# Reading a nanobody interface with valyl-tRNA synthetase

Here is our target, a sequence from valyl-tRNA synthetase: MIKQMTIALMLIAPGVLASQVDDTNNSIVEYATRTAKDYCHPSNTECVIEFSSKITAAFKDGQNDVEHRRMKEKTLSKRYEQRLNVTECVPSDKKYKEICASMVDRLVDSYNRGLNSK

And here is the starting nanobody: EVQLVESGGGLVQPGGSLTLSCAASGFPSNTGWMAWYRQAPGKKRELVAGILANIIIVYMDSVKGRFTISRDNAKNSVYLQMNSLRAEDTAVYYCATLLVRGGFARYVWGQGTLVTVSS

The predicted pose of the binder on its target:
């Protein structure tokens, strides 16, 4: 039997979001969730959760890398993309390579948002 | 190294309550996925409840209204309050987190805590 999982937001009121919560962390999680729902089917909870987590982590990687500015942003972005391709897409089944490239593009976009979040 | 240690399992009567705790070491932030899974004998491990960054909370249908997941970022811990327990809730409960490094995602699991609901 397939059980449908319900996603519930704890923070519903707009005023609470504006005054009570770390806007940076909450903003990226909301962005990550919307992006993951567009990439996954919204009913595929495991996909949404996993991809949301990856998008959020990519943003934080960008934030951390800009604080250690030994390289230009474009060089950092290309290194990040190459690492993702090696870790996520090279070992993939041949039929998933295009889908994996689309995933990498979204993760790189999130990383770039992190680089530019200052 | 992320490590997860569960506690709070035990024997409880139907209709009773338990609170499960999961203490994480090495867990880097309040933005990660933390969840409770369970596995009954002869069944596949299934997601019971999970929380992403204190914003997105997921429950399996059969536990909605009875179980509540919460996170205490100061203690690096996640909790599962289980009320109105039923025999079908008998299982080993596992705490899990999704570790993401350089875009690679891997689940980290605790050793599990046994919950037995019996008269």
């Amino acid at each position: 039997m397939i059980k449908q999982m319900t996603i519930a937001l704890m923070l519903i009121a707009p005023g609470v979001l504006a005054s009570q919560v770390d806007d940076t962390n909450n903003s990226i999680v909301e962005y990550a969730t919307r992006t993951a729902k567009d990439y996954c089917h919204p009913s595929n909870t495991e996909c949404v959760i996993e991809f949301s987590s990856k998008i959020t982590a990519a943003f934080k990687d960008g934030q951390n890398d800009v604080e250690h500015r030994r390289m230009k942003e474009k060089t950092l972005s290309k290194r990040y993309e190459q690492r993702l391709n090696v870790t996520e897409c090279v070992p993939s089944d041949k039929k998933y390579k295009e889908i994996c490239a689309s995933m990498v593009d979204r993760l790189v976009d999130s990383y770039n948002r992190g680089l530019n979040s200052k | 190294e992320v490590q997860l240690v569960e506690s709070g399992g035990g024997l409880v009567q139907p209709g009773g309550s338990l609170t499960l705790s999961c203490a994480a070491s090495g867990f880097p932030s309040n933005t990660g996925w933390m969840a409770w899974y369970r596995q009954a004998p002869g069944k596949k491990r299934e997601l019971v409840a999970g929380i992403l960054a204190n914003i997105i909370i997921v429950y399996m249908d059969s536990v909605k209204g009875r179980f509540t997941i919460s996170r205490d970022n100061a203690k690096n811990s996640v909790y599962l309050q289980m009320n109105s327990l039923r025999a079908e809730d008998t299982a080993v409960y596992y705490c899990a987190t999704l570790l993401v490094r350089g875009g690679f995602a891997r689940y980290v699991w605790g050793q599990g805590t046994l919950v037995t609901v019996s008269s």

The site is a helical surface where the target's hydrophobic V29, I49 and A57 lie among polar residues such as N26, E50 and K54. Initially, the nanobody's CDR1 loop touches I49 and K60, CDR2 covers N26, V29 and T33, and CDR3 runs from E50 to A57 and reaches E88. Numbering is sequential along each chain and follows no antibody scheme.

Every structure and binding effect here is computed, not measured. We compare each mutant with the reference, the best design so far, beginning with the starting nanobody. Substitutions are always in the binder, and carry forward only when a mutant becomes the reference.

## I to K at position 57

We begin in CDR2 with I to K at position 57, which is predicted to impair binding severely. The isoleucine only grazes target A8, yet the lysine mutant has no reliable bound arrangement. So faint a contact does not explain the loss.

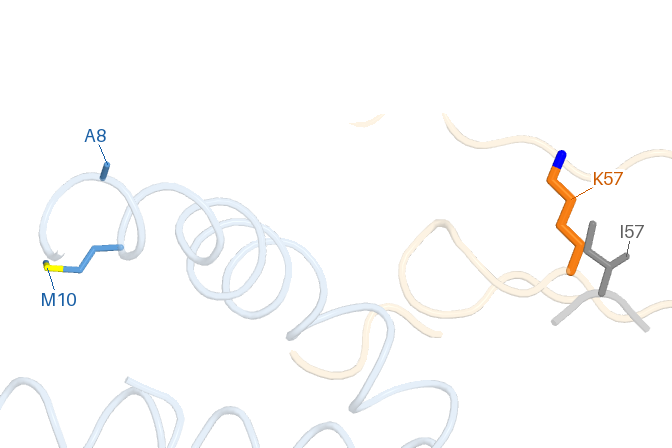
I to K at position 57 near target A8 and M10, with the old side chain gray, the new one orange and target residues blue. The close-ups each come from a single predicted structure, whose polar contacts are dashed; the text goes by what most predictions agree on, which may be fewer bonds.

## F to I at position 104

In CDR3, F to I at position 104 leaves predicted binding about the same. A backbone hydrogen bond to target E88 gives way to packing against T87, so the aromatic ring appears dispensable.

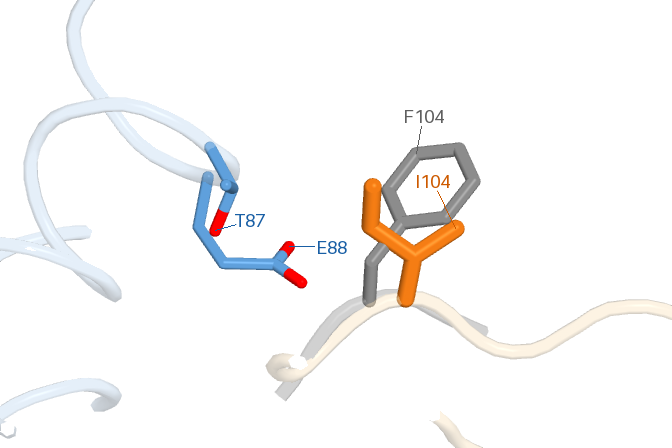
F to I at position 104, with target T87 and E88.

## N to G at position 30, L to S at position 52

Together, N to G at position 30 and L to S at position 52 are predicted to impair binding. N30 in CDR1 has no lasting target contact, while L52 in CDR2 rests on target V29. The mutant cannot be placed confidently. Serine may give up useful hydrophobic packing, though glycine could also loosen CDR1.

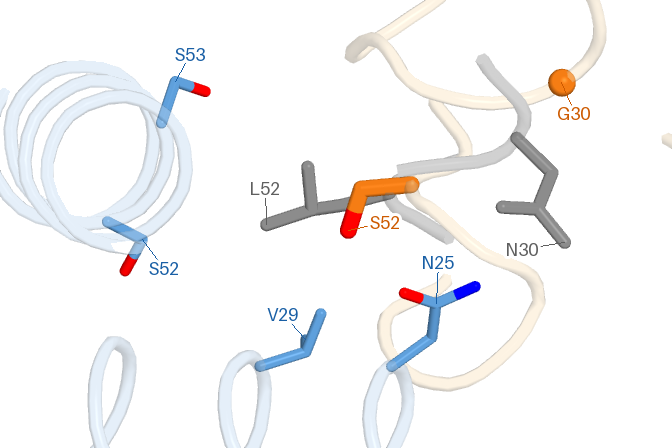
N to G at position 30 and L to S at position 52, overlaid on the reference pose near target N25, V29, S52 and S53.

## I to V at position 55, I to L at position 56

Within CDR2, I to V at position 55 and I to L at position 56 are predicted to improve binding greatly. This mutant becomes the reference.

The nanobody shifts on the site. Where I55 touched target N26, the smaller valine meets N26, V29 and E30. Position 56 moves from target T33 to I49, and binder L52 gains target S52. Both substitutions preserve hydrophobic character, so better shape matching is the likely explanation, although we cannot credit either alone.

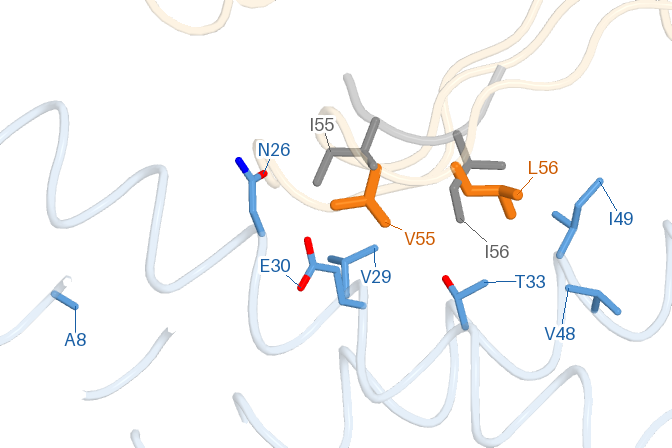
I to V at position 55 and I to L at position 56, with target N26, V29, E30, T33 and I49.

## T to Y at position 31, V to R at position 55

Next, T to Y at position 31 with V to R at position 55 is predicted to impair binding sharply. In the reference, T31 of CDR1 lies against target N25, and V55 against N26, V29 and E30. The mutant has no dependable pose. Arginine could in principle pair with E30, but either larger side chain may crowd this helix.

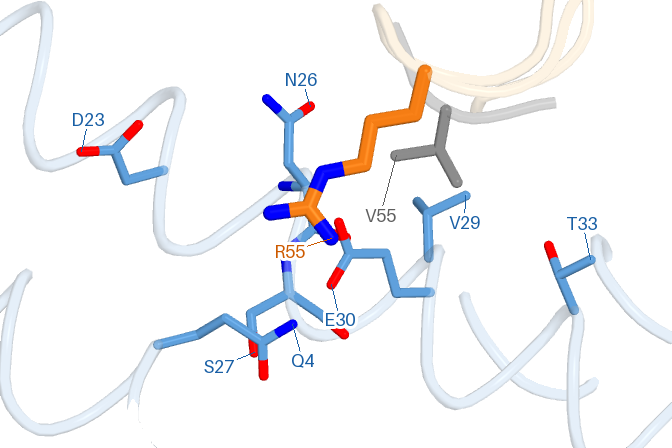
V to R at position 55, overlaid on the reference pose near target N26, V29 and E30.

## G to K at position 103

Changing G to K at position 103, in CDR3, is predicted to impair binding. Lysine keeps glycine's backbone hydrogen bond to target K54, adds hydrogen bonds to T87 and E88, and leans on E88. Meanwhile, binder F104 loses its own bond to E88. Notice that added contacts need not help: the loop may depend on glycine's flexibility.

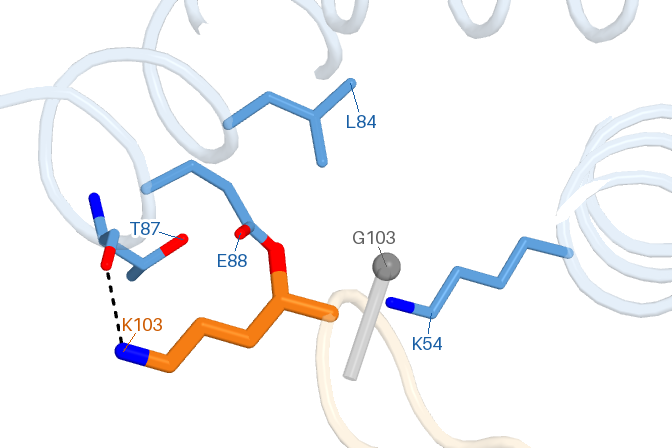
G to K at position 103, with target K54, T87 and E88.

## L to W at position 52, G to H at position 103

Combining L to W at position 52 with G to H at position 103 is predicted to impair binding heavily. L52 normally fits against target V29 and S52, and G103 bonds to K54, but this mutant yields no trustworthy complex. Tryptophan may be too bulky, histidine may constrain CDR3, or both.

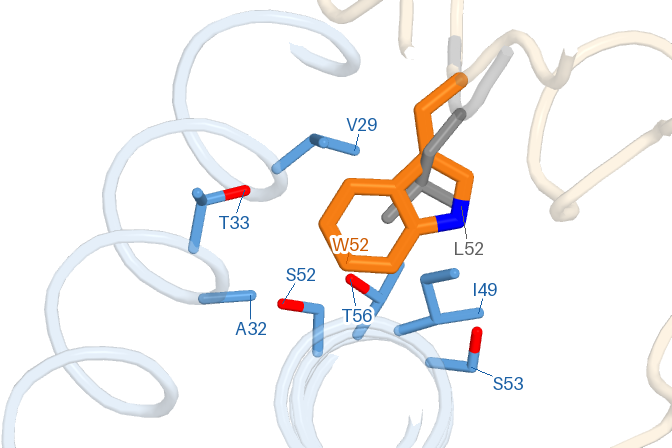
L to W at position 52, overlaid on the reference pose near target V29, I49 and S52.

## L to V at position 52, G to K at position 103

Now take L to V at position 52 with G to K at position 103, a pair predicted to impair binding severely. Its placement is uncertain. The lysine alone costs less and retains a pose, which implicates valine, perhaps because it is too short to span target V29 and S52.

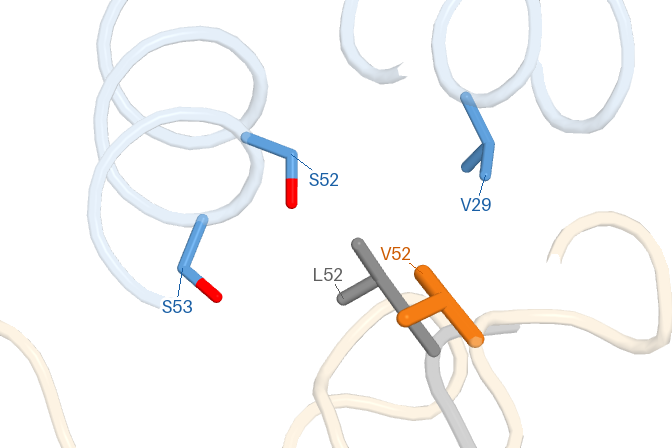
L to V at position 52, with target V29, S52 and S53.

## G to S at position 32

Back in CDR1, G to S at position 32 is predicted to improve binding, giving us a new reference. Neither residue touches the target consistently, so contacts do not explain the gain. Serine might steady the loop by restricting its backbone.

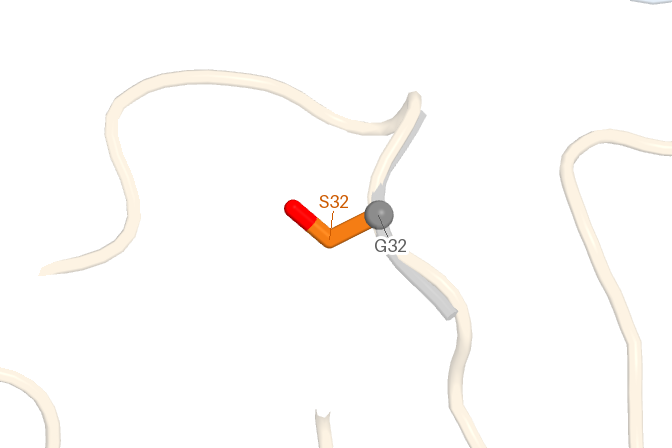
G to S at position 32, with no target residue close enough to draw.

## G to K at position 102

With G to K at position 102, in CDR3, predicted binding is essentially unchanged. Glycine only brushes target L84 and T87. Lysine contacts D61 and R83, makes a backbone hydrogen bond to R83 and forms a salt bridge with D65. It also approaches the target's positive R69, and that repulsion may offset the gains.

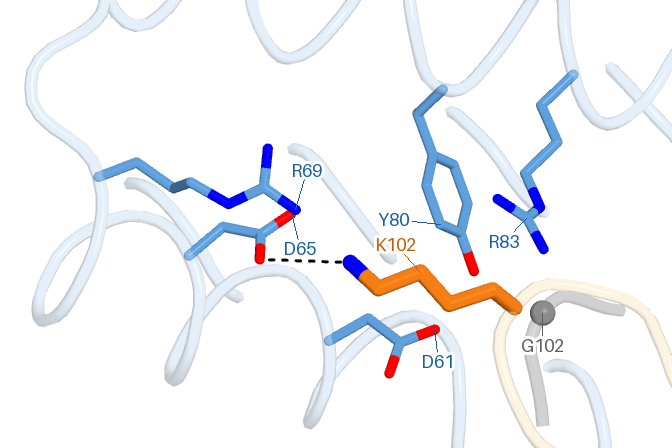
G to K at position 102, with target D61, D65, R69 and R83.

## A to F at position 53

The CDR2 substitution A to F at position 53 is predicted to impair binding greatly. Alanine's methyl group sits against target V29, and with phenylalanine no convincing pose emerges. There is probably too little room for a ring.

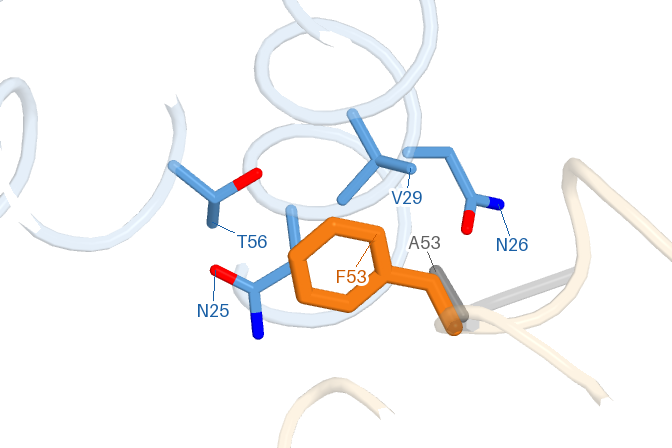
A to F at position 53, overlaid on the reference pose near target N25, N26, V29 and T56.

## S to F at position 29, A to S at position 105

Pairing S to F at position 29 with A to S at position 105 is predicted to improve binding, and both enter the reference. Position 29 in CDR1 has no persistent target contact before or after. In CDR3, A105 only skims target E50 and K54, whereas serine's hydroxyl can donate to a carboxylate and here bonds to E50. That plausibly explains the gain, but we cannot exclude an indirect contribution from F29.

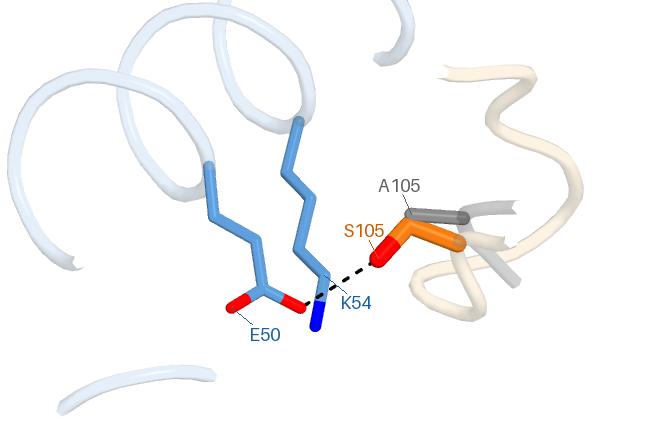
A to S at position 105, with target E50 and K54.

## V to F at position 100

Also in CDR3, V to F at position 100 is predicted to impair binding sharply. Valine nestles against target S53, K54 and A57, while phenylalanine loses S53 and the nanobody moves. Binder W33 and L52 pick up S53, and V58 gains I49. However, binder T31 loses T56, A53 loses V29, and N54 loses its backbone bond to N26. The ring seems to lever the other loops out of position.

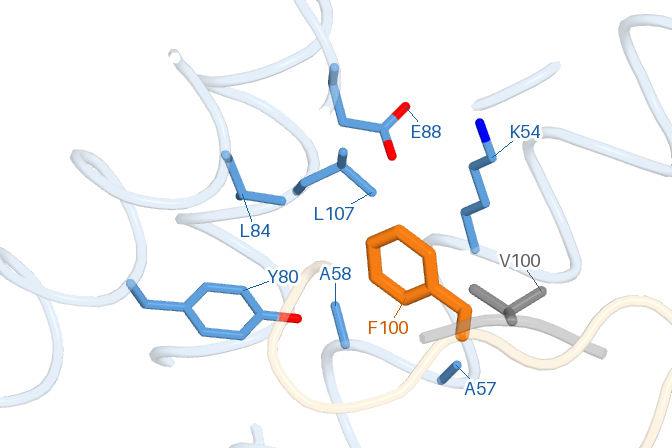
V to F at position 100, with target K54, A57 and L84.

## W to M at position 33, A to T at position 53

Predicted binding holds about level with W to M at position 33 and A to T at position 53. In CDR1, methionine keeps tryptophan's contact with target I49 and adds S53. Threonine trades alanine's packing on target N26 and V29 for a hydrogen bond to N26.

The binder's framework residues Y37 and L47 gain target E46, but binder T31, N54 and N73 lose contacts with T56, N26 and D22, respectively. These exchanges appear to cancel.

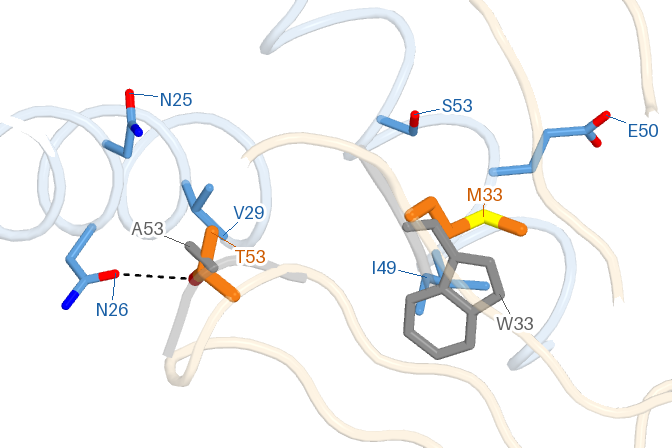
W to M at position 33 and A to T at position 53, with target N26, V29, I49 and S53.

## W to M at position 33, N to D at position 54

W to M at position 33 with N to D at position 54 makes little difference to predicted binding. Methionine retains target I49, while the CDR2 aspartate loses the backbone bond to N26 and scarcely reaches it. Framework contacts with target E46 again appear, perhaps compensating for contacts lost at T56, V29 and D22.

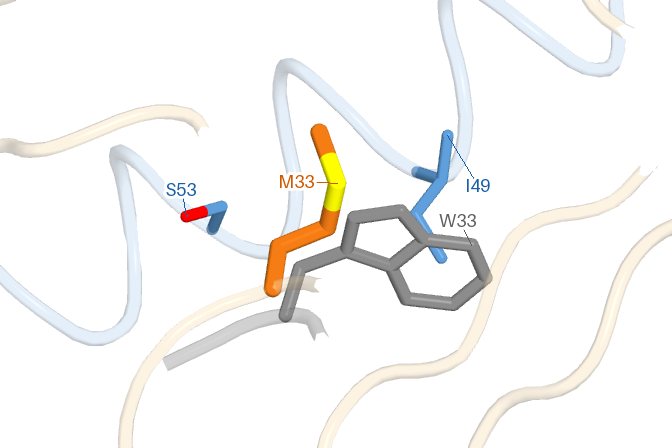
W to M at position 33 in the double mutant, with target I49 and S53.

## W to M at position 33

Alone, W to M at position 33 is predicted to leave binding much the same. Either hydrophobic side chain covers target I49. Binder Y37 and L47 gain target E46 and L52 gains I49, while T31 loses N25 and T56, and A53 loses V29. This result suggests that the accompanying T53 and D54 are each roughly neutral too.

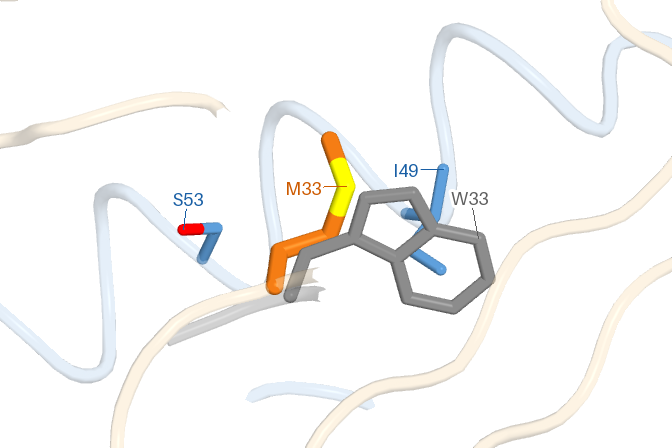
W to M at position 33, with target I49 and S53.

## What this target wants

The best design in the series carries F29, S32, V55, L56 and S105, and is predicted to bind far better than the start: EVQLVESGGGLVQPGGSLTLSCAASGFPFNTSWMAWYRQAPGKKRELVAGILANVLIVYMDSVKGRFTISRDNAKNSVYLQMNSLRAEDTAVYYCATLLVRGGFSRYVWGQGTLVTVSS

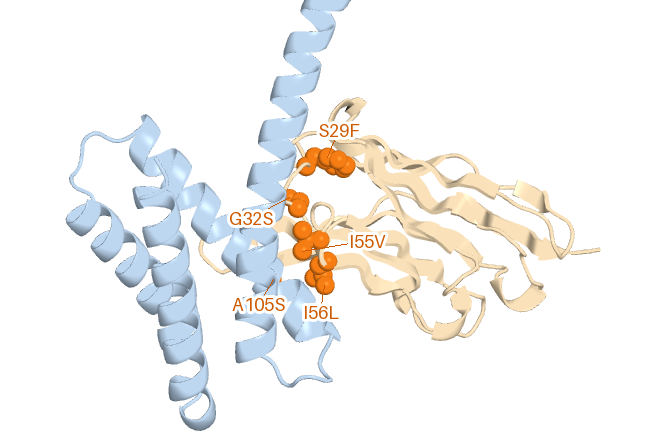
The final complex, with the target pale blue, the binder pale orange and side chains that differ from the start as orange spheres.

The predictions favor compact hydrophobic side chains against these helices. In CDR2, that means L52, A53 and V55 around target V29, with L56 on I49. Position 33 also covers I49, as either tryptophan or methionine. In CDR3, they favor V100 against target S53, K54 and A57, with L98 on E50.

Hydrogen bonds complete the modelled interface: the backbones of binder N54 and G103 engage target N26 and K54, N73 reaches D22, and the small hydroxyl side chain of S105 meets E50. Serine is also preferred to glycine at position 32, despite making no steady contact.

The predictions argue against phenylalanine at 53 or 100 and lysine at 57 or 103. With less certainty, because those substitutions come in pairs, they discourage replacing L52 or introducing Y31 with R55. Overall, they reward a close fit more than added bulk or charge.